# Side-chain preferences of a minibinder for a bacterial cupin

The binder covers a face of β-strands, bordered by loops, on a bacterial cupin domain-containing protein. It is a 79-residue helical minibinder whose N-terminal segment pairs with a target strand while helices 1 and 2 lie across the face. All structures and outcomes described here are computational predictions, not experimental measurements.

Target sequence: MMIEEQPWGRLEWMVSGALGNSTTMTVGRCYIRPGEQNPRHYHPNCDEVLHVLQGTIEHSVDDERVRMGPGDTISIPAGRVHNARNLGADEAIFVIAFSSPERQVVGE

Starting binder: SSSSKYLMNGEQFMEFLIEFARELAKNVGDEAQFLAAIELLEKMFRRYARKYGLSEEEIENFERKIANFREEVLEELRR

Co-folded model of the target and the binder:
Amino acid sequence: MMIEEQPWGRLEWMVSGALGNSTTMTVGRCYIRPGEQNPRHYHPNCDEVLHVLQGTIEHSVDDERVRMGPGDTISIPAGRVHNARNLGADEAIFVIAFSSPERQVVGE
Amino acid sequence: SSSSKYLMNGEQFMEFLIEFARELAKNVGDEAQFLAAIELLEKMFRRYARKYGLSEEEIENFERKIANFREEVLEELRR
Repeated sequence: MMIEEQPWGRLEWMVSGALGNSTTMTVGRCYIRPGEQNPRHYHPNCDEVLHVLQGTIEHSVDDERVRMGPGDTISIPAGRVHNARNLGADEAIFVIAFSSPERQVVGE
Repeated sequence: SSSSKYLMNGEQFMEFLIEFARELAKNVGDEAQFLAAIELLEKMFRRYARKYGLSEEEIENFERKIANFREEVLEELRR
């Protein structure tokens, strides 16, 4: 498992081309600290599915916003600008899965 | 009425979970990483099942499918 630390939280990768255990997918967990959010960004080369395990987030795709809690799942097509803001007082945790072994990230 | 078009309904989620499991089967890698991914898949299912009140039979059927899939992949990895 590979960990990427960020000012707003962290990413923990379990499956990817870089880890040598997939030729088709990237899968990990995203952790966002209370009151924080990750930067708006998009993935030009893959779709993303996000499933909330813990917490309440406001997720945005382009100009649309939706509140998500544990058990909610969202699908984000490639090229769509998105991010998640933790609305709660505890750490938000969600699964992120990508349809590529090497996801690309481009800032807004 | 206030849900985003990007949110998955129950059928879409279950289809995704099945496809996710199939993609994990294509993995060529170490056993521990595969088992961790399967644990994550089961956690996602449990959150879903709790939220939408799946019946005991529905839960049992899905858990059985995951257990069979896990054993099938482990046998191939141990080859």

Each mutant carries one replacement in the binder and is compared with the template, the best design up to that point.

## The strand face beneath helix 1

The F16L mutant, modelled in complex with the target, is seemingly a much weaker binder. In the template, F16 of helix 1 rests against target V49 and A97. With leucine, no reliable binding mode emerges, which suggests that a smaller, branched hydrophobe cannot fill the space the ring occupies.

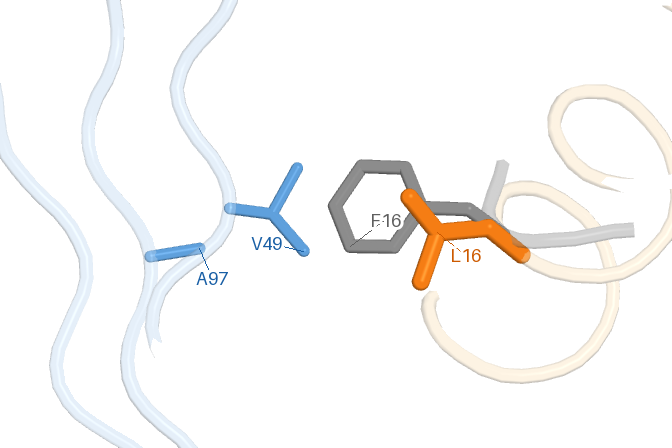
F16L beside target V49 and A97, with the old side chain in gray, the new one in orange and target residues in blue. Dashes in these pictures mark polar contacts in a single prediction; only those that persist from model to model count as bonds in the text.

The F16H mutant is also predicted to bind far more weakly than the template, and it too lacks a dependable docked structure. Histidine keeps a ring but brings polar nitrogens to a nonpolar patch. Together, the two mutants imply that the site needs both size and hydrophobicity.

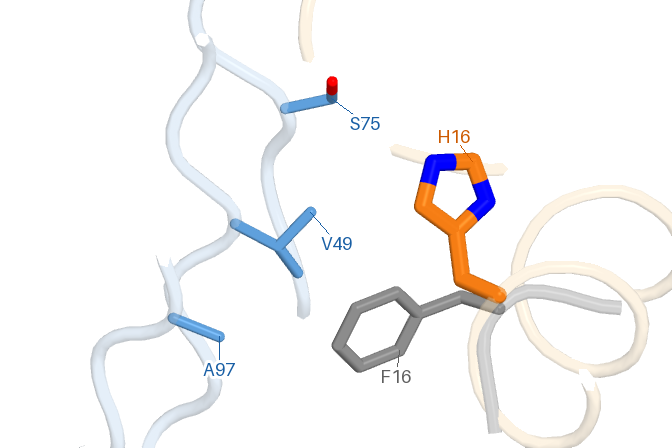
F16H with target V49, S75 and A97.

## Helix 2 and the polar borders

Introduced into the template, K51R produces a predicted gain in binding. Like lysine, this helix 2 arginine lies against target G71 and forms a salt bridge with D72. Binder Y52 gains a hydrogen bond to D72, although binder K43 now approaches the like-charged target R29. The broader guanidinium group may engage the acidic site better. K51R joins the template.

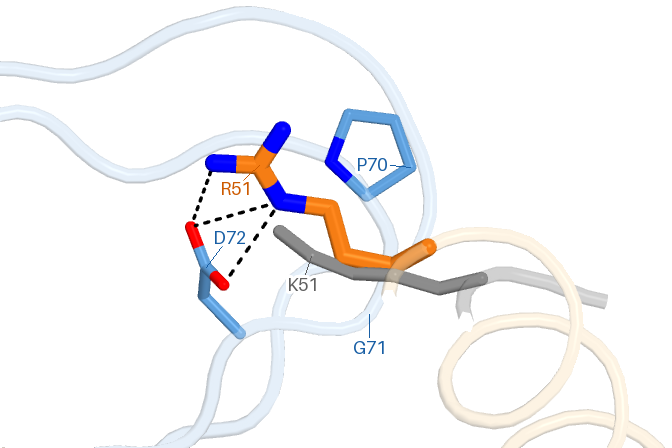
K51R with target P70, G71 and D72.

R51H seems, in the model, to diminish affinity sharply. The complex becomes too uncertain to assign contacts. Histidine is shorter than arginine and mostly uncharged, so it probably cannot sustain the salt bridge to target D72.

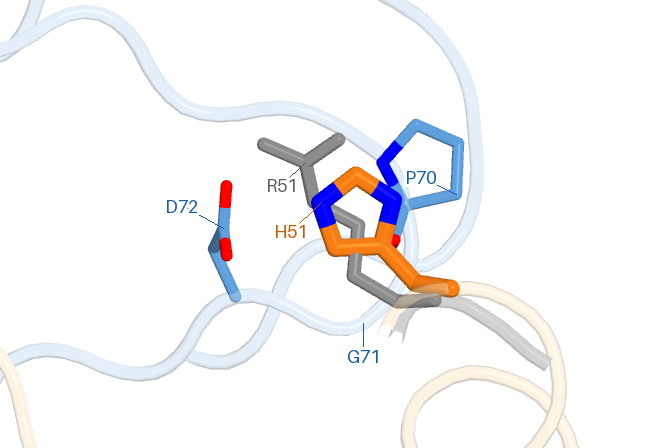
R51H with target P70, G71 and D72.

In the N27E mutant, predicted recognition of the target is poorer than in the template. N27, on helix 1, hydrogen-bonds to target S22 and the T23 backbone. Glutamate keeps the backbone bond and trades S22 for T23 and T24, while binder L24 gains contact with target M25. The new bonds may not repay the cost of partly burying a charge.

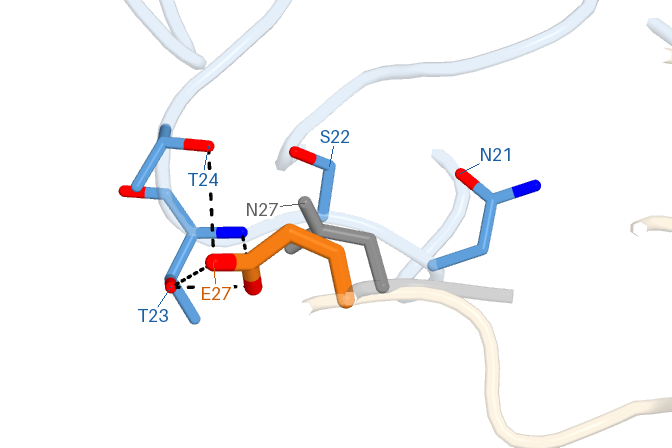
N27E with target N21, S22, T23 and T24.

With M44T, the modelled interaction is severely undermined. M44, on helix 2, packs against target H51 and V95 and makes a backbone-mediated hydrogen bond with H51. The mutant cannot be placed with confidence. Threonine probably falls short of these partners, and its β-branching may also strain the helix.

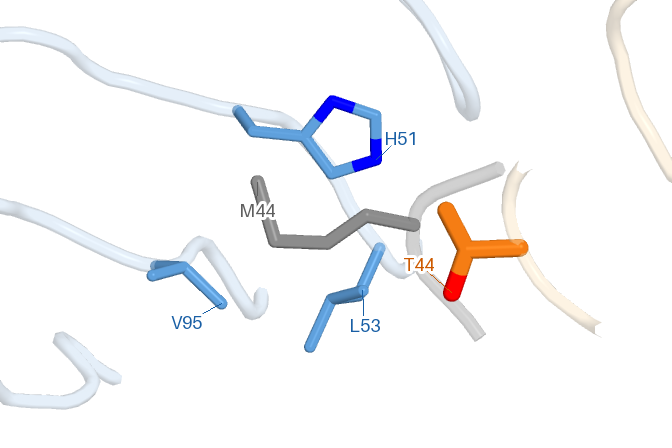
M44T with target H51, L53 and V95.

The modelled N27D mutant is seemingly a weaker binder. Aspartate retains the bond to target S22 and extends the network across T23 and T24, while binder L7 and R47 lose contact with target I74 and P70, respectively. Because aspartate matches asparagine in size, charge is the likelier liability here.

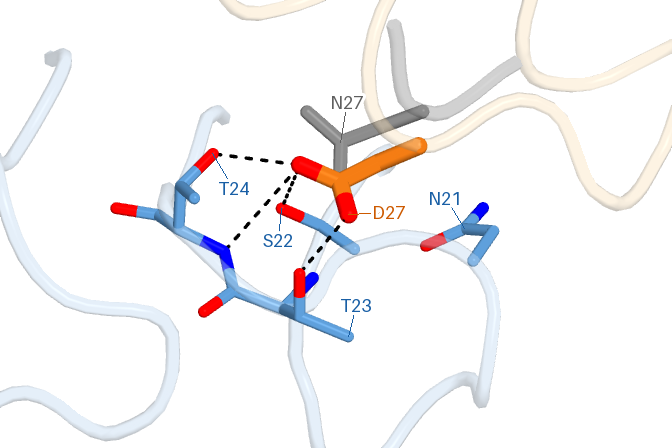
N27D with target N21, S22, T23 and T24.

The R47L mutant is predicted to be a much stronger binder than the template. On helix 2, R47 lies over target L53 and P70 and hydrogen-bonds to the L53 backbone. Leucine gives up that bond but keeps both packing partners, and the like-charge approaches of binder K5 to target R80 and binder K43 to target R29 disappear. This nonpolar patch apparently suits a hydrophobe better than a charge. R47L is carried forward.

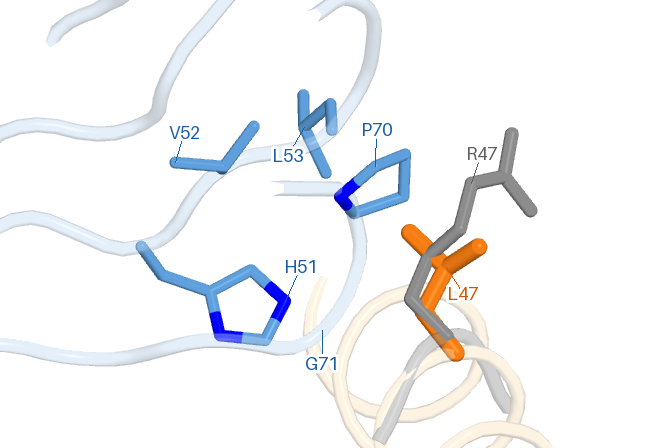
R47L with target H51, V52, L53, P70 and G71.

Introduced into this updated template, N27E again produces a computed loss in binding. Glutamate bonds to target T23 but forfeits asparagine's hydrogen bonds to S22 and T24. Elsewhere, binder Y6 gains contact with target E64, and binder K5 returns toward target R80. The recurring loss supports a preference for a neutral side chain at this loop.

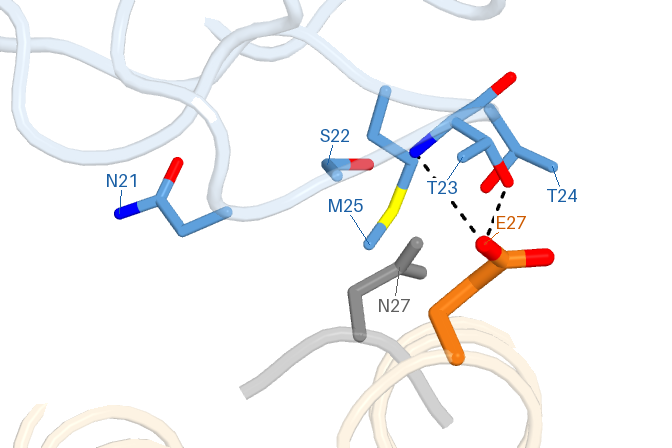
N27E with target N21, S22, T23, T24 and M25.

R51E is expected to diminish affinity greatly. Arginine's salt bridge and its packing against target G71 and D72 vanish, leaving a carboxylate near the negatively charged D72. Repulsion in place of attraction is the likely cause.

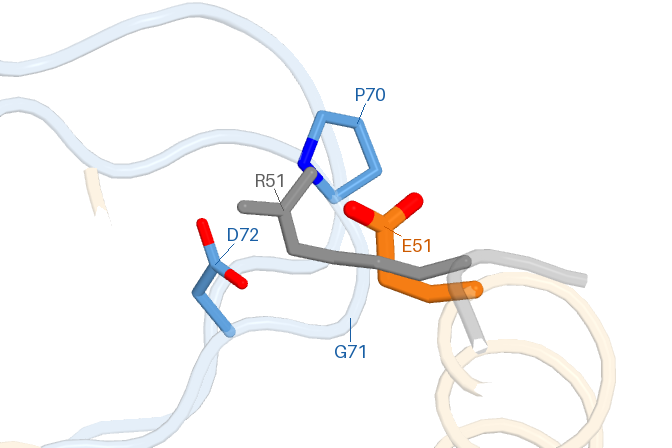
R51E with target P70, G71 and D72.

## The strand face and its margins

In the F13K mutant, computed recognition is far poorer than in the template. F13, on helix 1, packs against target H51 and T73, whereas the lysine mutant yields no trustworthy complex. A flexible, charged chain is probably a poor substitute for the flat ring at this site.

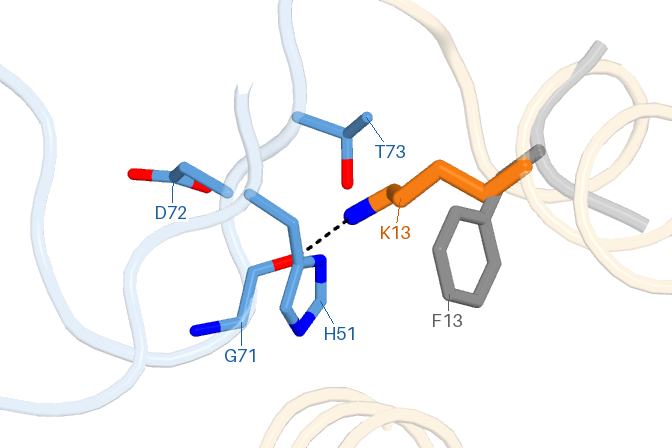
F13K with target H51, G71, D72 and T73.

With A37L, the predicted interaction is reinforced. Alanine at this helix 2 position makes no consistent contact, but leucine reaches target M14 and V15, and binder Y6 picks up target E64. The larger side chain plausibly covers hydrophobic surface that was going unused. A37L enters the template.

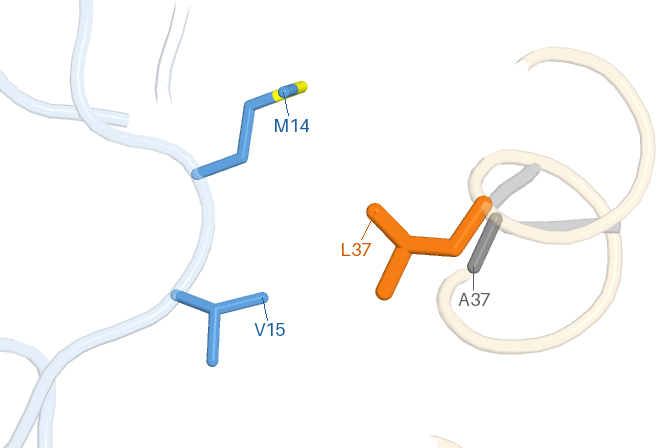
A37L with target M14 and V15.

The V28I mutant, modelled with the target, is seemingly no different as a binder. Valine, in the loop after helix 1, only grazes target V15 and N21. Isoleucine settles against N21, while binder N27 exchanges a hydrogen bond to target S22 for one to T23. These shifts bring no evident advantage, and valine stays.

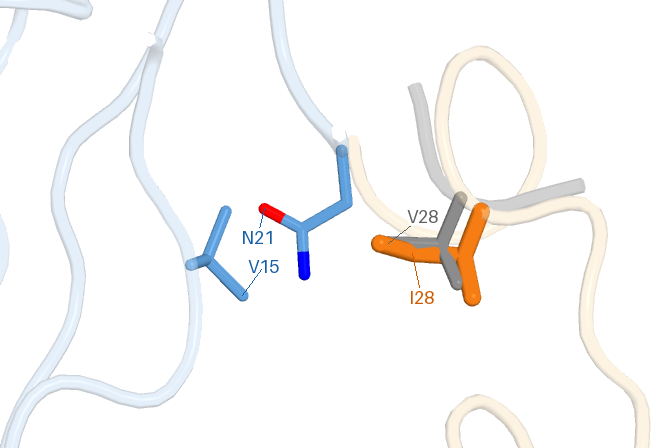
V28I with target V15 and N21.

The L40A mutant is predicted to be a far weaker binder than the template. L40, on helix 2, packs against target M14 and V95, and alanine holds neither contact. Binder F20 gains contact with target A97, but binder N27 loses its hydrogen bonds to the target's S22–T24 loop. The vacated space thus appears to unsettle the wider interface.

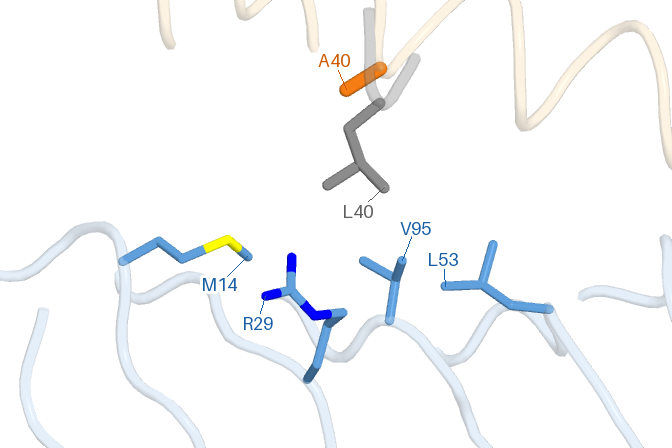
L40A with target M14, R29, L53 and V95.

## The binder's loops and helix 3

Introduced into the template, G29K produces a modelled gain in binding. Neither residue makes steady contact with the target from this loop between helices 1 and 2. Elsewhere, binder L7 and L24 gain packing against target I74 and M25, and binder N27 adds a hydrogen bond to target T23. The effect may be indirect, through loop conformation, but the contacts do not establish a cause. G29K is retained.

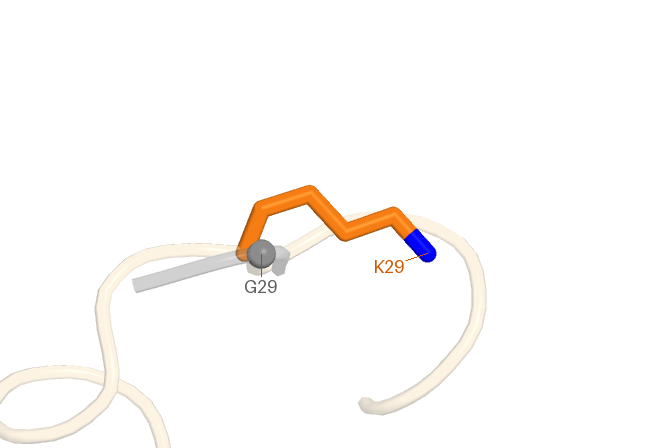
G29K, with no target residue near enough to be drawn.

S4R seems to leave predicted affinity essentially intact. Serine, in the N-terminal segment, touches target V66, whereas arginine finds no lasting partner. That peripheral contact apparently contributes little, and the template keeps serine.

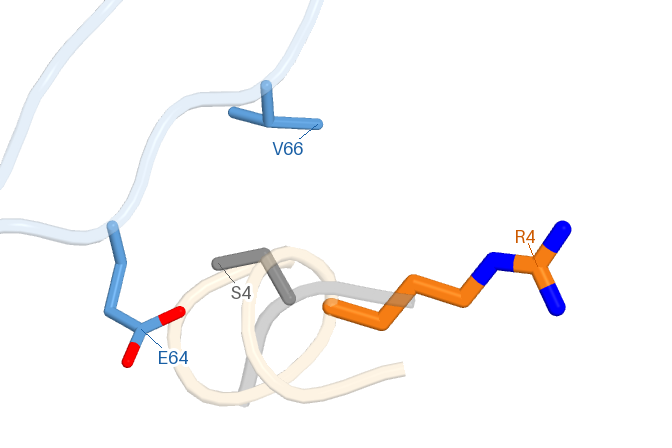
S4R with target E64 and V66.

In the E72R mutant, computed recognition is about equal to that of the template. Neither side chain at this helix 3 position engages the target, which probably explains why reversing the charge matters so little. The replacement is not adopted.

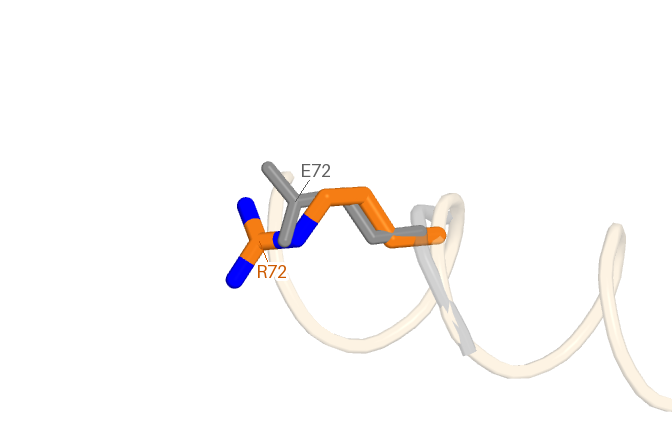
E72R, with no target residue close enough to be shown.

## The assembled interface

The best design carries G29K/A37L/R47L/K51R. It is predicted to bind far better than the starting binder, and its interface is modelled with confidence.

Final binder: SSSSKYLMNGEQFMEFLIEFARELAKNVKDEAQFLALIELLEKMFRLYARRYGLSEEEIENFERKIANFREEVLEELRR

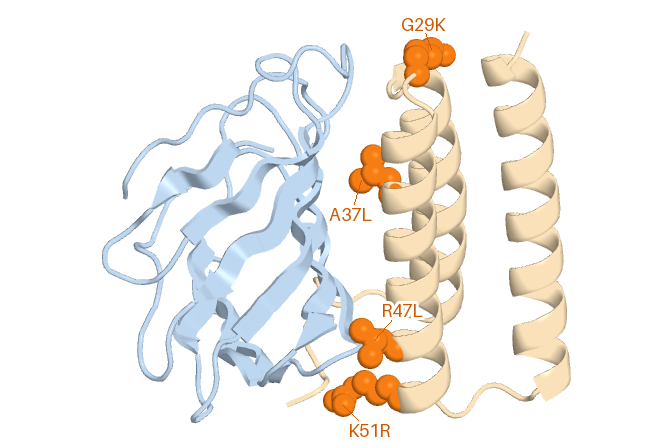
The whole final complex, with the target in pale blue, the binder in pale orange and side chains that differ from the start as orange spheres.

The predictions favor large nonpolar side chains across the strand face. On helix 1, these are F13 against target H51 and T73, and F16 against target V49. On helix 2, L37 covers target M14 and V15, L40 and M44 share target V95, and L47 lies over target L53 and P70. Binder Y6 and M8 pair through their backbones with target S75 and T73, although neither position was varied.

At the borders, the predictions favor arginine at binder position 51, opposite target D72, and neutral asparagine at 27, beside the target's S22–T24 loop. Lysine is preferred to glycine at binder position 29, for uncertain reasons, while positions 4, 28 and 72 tolerate the replacements tried.

The changes to avoid, by these predictions, are smaller or more polar side chains at binder positions 13, 16, 40 and 44, loss of the positive charge at 51, and a carboxylate at 27, even one that adds hydrogen bonds.